The binder covers a patch of strands and adjoining loops on the bacterial transcription elongation factor GreAB, where exposed hydrophobic side chains lie among acidic ones.

Target sequence: MSRAFIKNDVSNDSVLVPRRAPLPPGIPNYVTPRGISLLRSELADLEAERAQFYLNTEMDAAERDYQLVSLSQRNKELIGRIESAKVIEVKTQRPDRVSFGVTVTVRTISGANPKTERRLTIVGVDEANPSEGLVSFLSPIAKALIGNSVGDFISLHTVRGEELLEIIDISTEETET

Starting binder, a 78-residue minibinder: MSLIERLYKALSEGSEEGSKEAEEVMKEIQENKATSKELEKLKKLATAAEQFPSSPGEQVAFMRDIGKKLREAIKERQ

Here is the predicted structure of the unmutated complex.
């Protein structure tokens, strides 16, 4: 690919650094115990990757320097995220209300797929993975759920239309034997 | 089929068939056929349906109408 006109304002973003989504101002960086462990593991992996680039003598020196700048920026962001983390550990297996770190089972009463049940765990922004049922505490569904109890109903506006959900269970992540 | 489950079905179907079933459920509520436990859940459902988001559409209008009627049926129990 040609680098002609590389002076556009985003050219240094080609160093391939995916930026972490910033937290909104004034919002605490809540993390689960798993979430902080994952962040620390990611930092260790990043530092190992940087070490490999330092040792790589087969790579063009300018390209290696660009990669090291990218990794350094990611390292700074990750350290900042870890340092700002507020670890929340839920102390009870059967919470009375939905809060950060709990697992909620909801049933769709009205909407696209009535009667379906979903398990959702409310987590920090860095641990969120909707395909695994891990929803950010800042997401619309998490905001609608927080503060409610089993038997409560919530409504949610989605791209597929309006949904009415019933909370049928609130628990913490079950441990293995 | 419980009263709440019949109402769930009514809410998922919408329109004329849903309205018909919901009216039958509300009549049974007015006739004091709901248990105390059912009544607590029905009150919560009425609140949620009345406050359903205000985007335009027949489904939203139906949900809110059902919520208001459910609230009224609960108040008018003998």

At the outset, the binder's Tyr8, Lys41, Lys44, Leu45 and Ala48 gather around the target's Phe153, and the two lysines form salt bridges with the target's Glu166 and Asp152, respectively. All structures and binding effects here are computed estimates, untested by experiment. Each variant is compared with the parent sequence, the best design up to that point. Changed residues are always the binder's, and residues numbered above 100 are the target's.

## Variant 1: positions 41, 45, 59 and 63

With asparagine in place of Lys41, proline in place of Leu45, phenylalanine in place of Gln59 and histidine in place of Met63, predicted affinity is far lower. No reliable binding arrangement emerges. Asparagine cannot reproduce the salt bridge to Glu166, and proline may distort helix 3 where leucine rested on Phe153, though neither is tested alone.

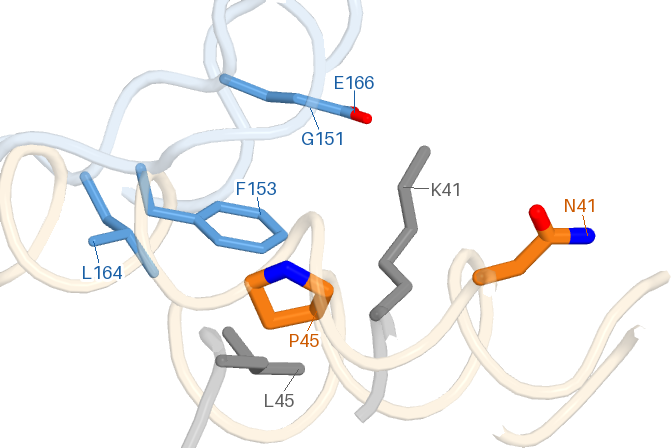
Pro45 and Asn41 are overlaid on the parent's pose near Phe153, Leu164 and Glu166, with old side chains gray, new ones orange and target residues blue. Here and below, any dashes link polar atoms that lie close in one sampled model; the text follows the consensus of the predictions, so the two can differ.

## Variant 2: position 14

Proline in place of Gly14 has a favorable predicted effect on binding and is carried forward. Neither residue keeps steady contact with the target, so contacts do not explain the gain. Proline restricts backbone motion and may steady the loop after helix 1.

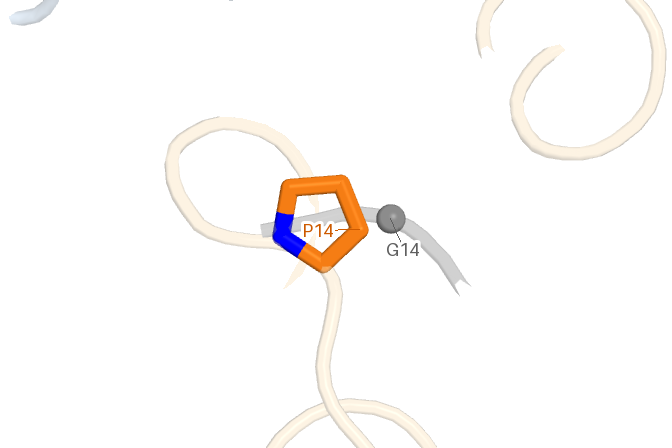
Proline replaces Gly14, with no target residue close enough to draw.

## Variant 3: position 75

Glutamate in place of Lys75 leaves the modeled hold about as firm as the parent's, and is not kept. This helix 4 position has no steady target contact with either charge, which probably explains the tolerance.

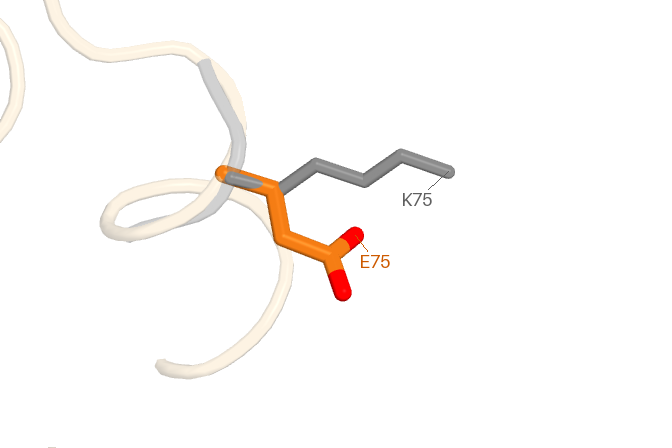
Glutamate replaces Lys75, with no target residue nearby.

## Variant 4: positions 11, 12 and 44

With tryptophan in place of Leu11, lysine in place of Ser12 and aspartate in place of Lys44, computed affinity is much lower. The complex can no longer be modeled with confidence. In the parent, Leu11 hydrogen-bonds through backbone to Ser110, and Ser12 lies against Pro114, so larger residues may crowd helix 1. Aspartate would also face Asp152 with a like charge, plausibly turning attraction into repulsion.

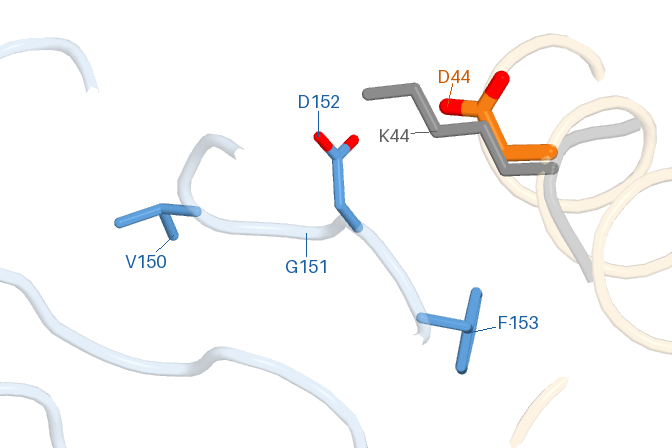
Aspartate replaces Lys44, overlaid on the parent's pose near Asp152 and Phe153.

## Variant 5: position 17

Alanine in place of Glu17 has essentially no predicted effect on binding. Neither side chain engages the target from this spot in helix 2. Tyr8 picks up a contact with Arg107, without evident benefit, and the parent sequence stays.

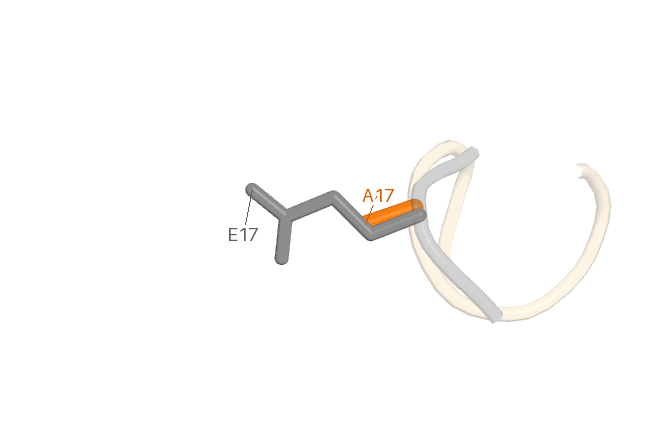
Alanine replaces Glu17, with no target residue in range.

## Variant 6: positions 3, 53, 55 and 63

Isoleucine in place of Leu3, with leucine in place of each of Pro53, Ser55 and Met63, makes the predicted hold far looser. Position 3 stays off the interface. Position 53 loses its contact with Ser155, and Leu55 still touches Glu162 but lacks serine's hydrogen-bonding hydroxyl. Position 63 moves from Leu164 to Ser110, while Ala48 gains a backbone hydrogen bond to Ser155. A greasier, less constrained loop may suit this polar edge poorly.

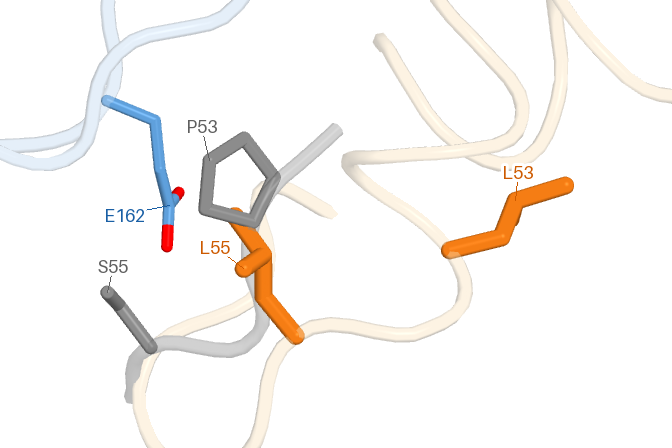
Leucines replace Pro53 and Ser55 near Glu162, with the old binder overlaid on the new pose.

## Variant 7: positions 41, 45, 48 and 59

With arginine in place of Lys41, phenylalanine in place of Leu45, glutamine in place of Ala48 and glutamate in place of Gln59, expected affinity is far lower. The binder's placement becomes uncertain. Arginine preserves the charge, but three residues that touched Phe153 all grow and may overfill the space. Gln59, which hydrogen-bonds to the backbone of Glu162 in the parent, also becomes acidic beside an acid.

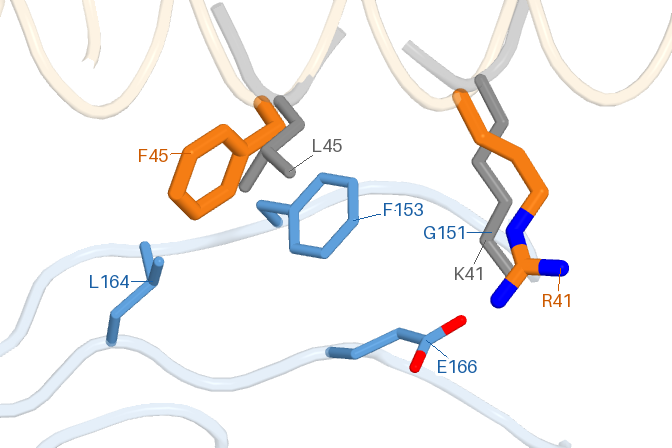
Arg41 and Phe45 are overlaid on the parent's pose near Phe153, Leu164 and Glu166.

## Variant 8: positions 12, 41, 44 and 53

Aspartate in place of both Ser12 and Lys44, alanine in place of Lys41 and serine in place of Pro53 have a strongly unfavorable predicted effect. No dependable pose remains. Both salt-bridging lysines are gone, along with their long carbon chains against Phe153. That is a likely cause, although the changes facing Pro114 and Ser155 may contribute.

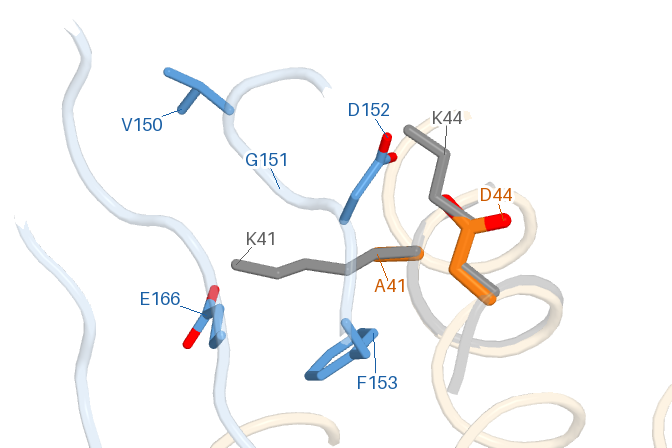
Ala41 and Asp44 are overlaid on the parent's pose near Asp152, Phe153 and Glu166.

## Variant 9: positions 40, 48, 49 and 63

With lysine in place of Glu40, valine in place of Ala48, methionine in place of Ala49 and leucine in place of Met63, the modeled hold is firmer. All four join the parent sequence. Val48 keeps Phe153 and also reaches Ile154, while Met49 meets Leu164 where alanine had no steady contact. Lys40 stays off the interface, and Leu63 gives up Leu164 and only grazes Ser110.

Elsewhere, Leu45 gains Leu164, and Gln59 and Val60 settle against Glu162. The binder's loop loses the contacts of Phe52 with Glu163 and Pro53 with Ser155, plus Ser55's hydrogen bond to Glu162. Fuller hydrophobic coverage by helix 3 plausibly outweighs these losses, but no single change can be credited.

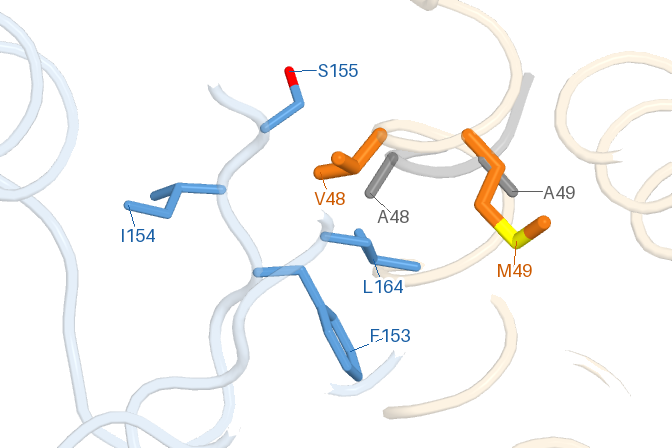
Valine and methionine replace Ala48 and Ala49 near Phe153, Ile154, Ser155 and Leu164.

## Variant 10: position 41

With phenylalanine in place of Lys41, predicted affinity is far lower. This one change is enough to leave the binder without a credible pose. Lysine lies against Gly151 and Phe153 and pairs its charged tip with Glu166. A rigid, uncharged ring cannot do both jobs, suggesting that charge, slender shape or both matter here.

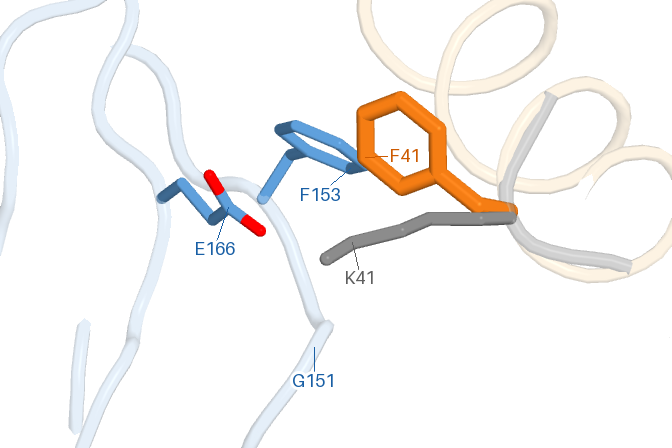
Phenylalanine replaces Lys41, overlaid on the parent's pose near Gly151, Phe153 and Glu166.

## Variant 11: positions 11, 45, 52 and 59

Isoleucine in place of Leu11, alanine in place of Leu45, lysine in place of Phe52 and leucine in place of Gln59 are computed to be highly unfavorable for binding. The modeled pose is unreliable. Shortening Leu45 and replacing Phe52 probably uncover Leu164, which both touched. Leucine also lacks the amide with which Gln59 can bond to Glu162's backbone, and isoleucine may fit Ile109 differently.

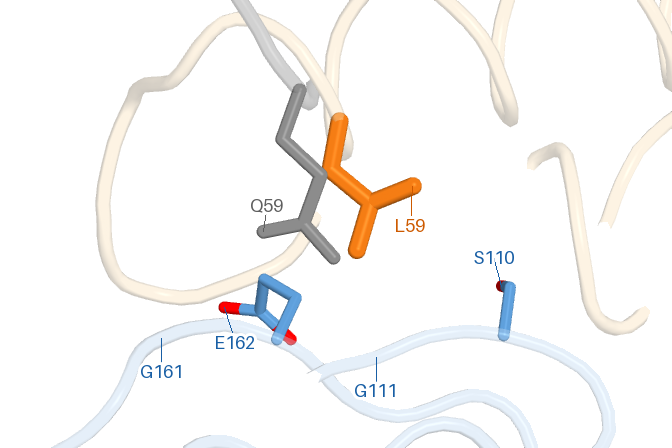
Leucine replaces Gln59 near Ser110, Gly111, Gly161 and Glu162.

## Variant 12: positions 8, 12, 60 and 63

With phenylalanine in place of Tyr8, threonine in place of Ser12, glutamine in place of Val60 and aspartate in place of Leu63, the expected hold is much looser. No trustworthy complex results. Tyr8 rests on Ile109 and Phe153 and hydrogen-bonds to Glu166, and phenylalanine lacks its hydroxyl. Threonine adds bulk by Pro114, and helix 4 gains polar groups near Glu162 and Ser110. Any of these could contribute.

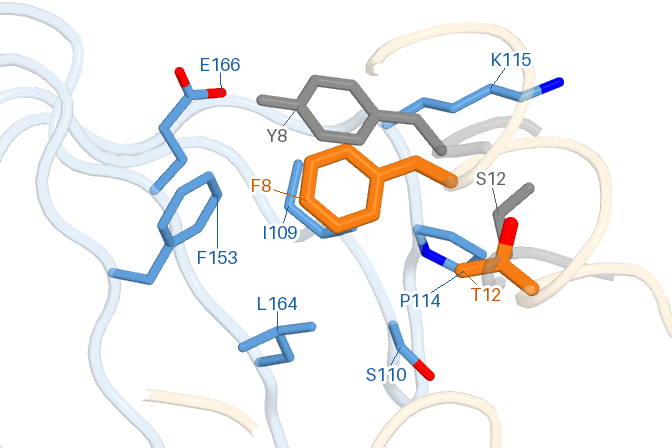
Phe8 and Thr12 are overlaid on the parent's pose near Ile109, Pro114, Phe153 and Glu166.

## Variant 13: positions 11, 41 and 44

With valine in place of Leu11, asparagine in place of Lys41 and tyrosine in place of Lys44, modeled affinity is far lower. Where the binder sits is again unclear. Neutral residues cannot form the salt bridges to Glu166 and Asp152, a likely cost, and the shorter valine may fall short of Ile109.

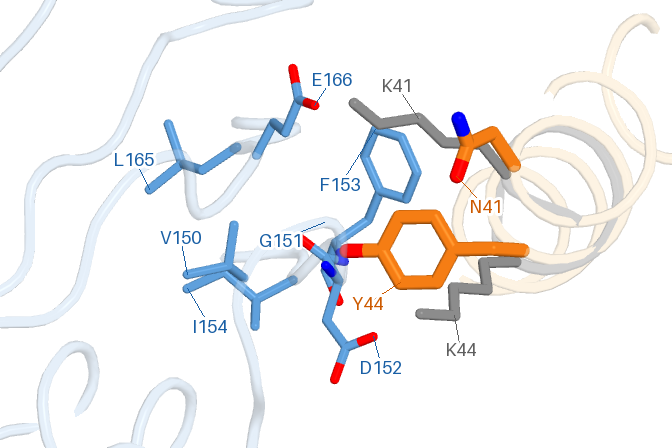
Asn41 and Tyr44 are overlaid on the parent's pose near Asp152, Phe153 and Glu166.

## Variant 14: position 55

Asparagine in place of Ser55 has an unfavorable predicted effect and is dropped. Ser55 no longer contacts the target steadily in this parent, and neither does asparagine. Contacts therefore offer no explanation, though serine may better support the loop's shape.

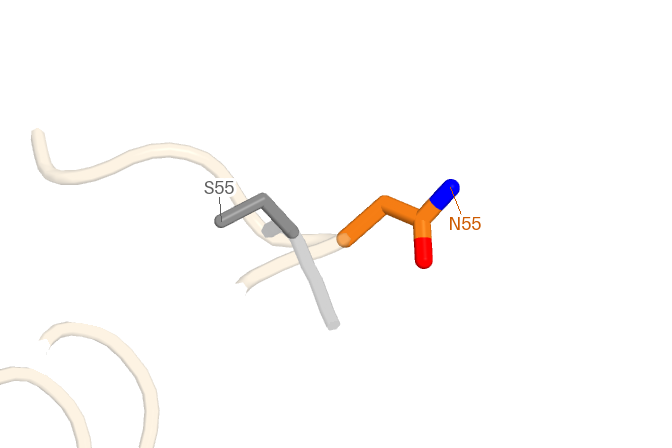
Asparagine replaces Ser55, with no target residue close enough to show.

## Variant 15: positions 10, 12 and 52

With glycine in place of Ala10, alanine in place of Ser12 and methionine in place of Phe52, the predicted hold is firmer, and all three are kept. Position 10 stays off the interface. Ala12 still touches Pro114, whose ring suits a small nonpolar neighbor, and Met52 retains Ser155 and Glu162 but releases Leu164. Meanwhile Glu5 gains a salt bridge with Arg107, and Leu63 rests against Ser110. A slight reseating may explain the gain, but the changes are not tested separately.

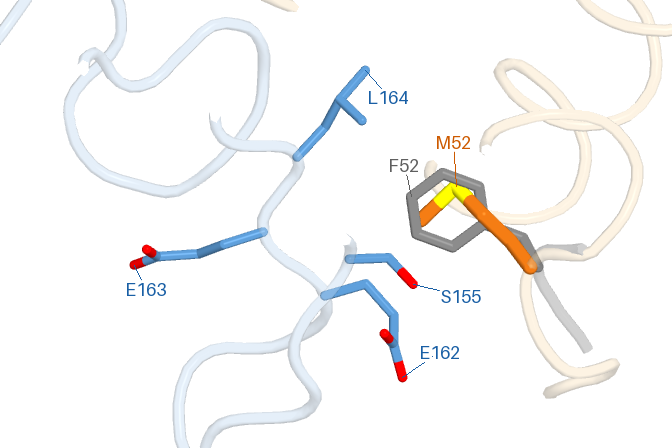
Methionine replaces Phe52 near Ser155, Glu162, Glu163 and Leu164.

## What the target wants

The best design combines the changes of variants 2, 9 and 15 and is predicted to bind far better than the starting binder.

Final sequence: MSLIERLYKGLAEPSEEGSKEAEEVMKEIQENKATSKELKKLKKLATVMEQMPSSPGEQVAFLRDIGKKLREAIKERQ

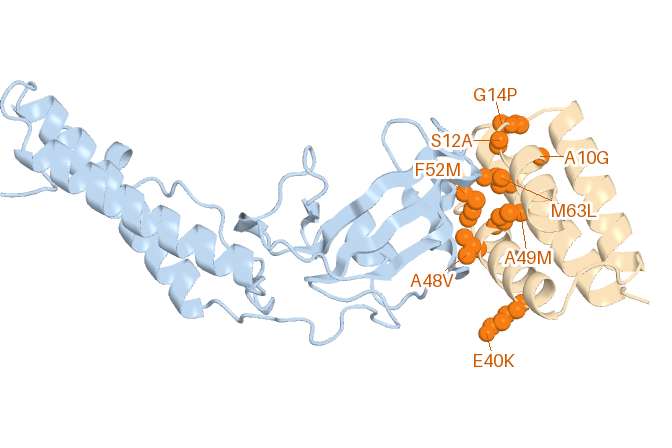
The final complex shows the target in pale blue and the binder in pale orange, with side chains that differ from the start as orange spheres.

The predictions favor a hydrophobic center, with the binder's Leu45, Val48 and Met49 covering Phe153, Ile154 and Leu164. Around it, they favor long, positive side chains at 41 and 44 to meet Glu166 and Asp152, with the clearest evidence for Lys41. On helix 1, Tyr8 offers a ring to Ile109 and Phe153 and a hydroxyl to Glu166, Leu11 covers Ile109, a small residue at 12 fits Pro114, and Glu5 pairs with Arg107. Met52, Gln59 and Val60 surround Glu162, with glutamine bonding to its backbone. Proline at 14 and serine at 55 are preferred despite lacking steady contacts.

The models argue against an aromatic ring at 41. More tentatively, since these changes come in groups, they disfavor acids facing the target's acids, losing Tyr8's hydroxyl, extra bulk at 11 or 12, and replacing Leu45 with proline, alanine or phenylalanine.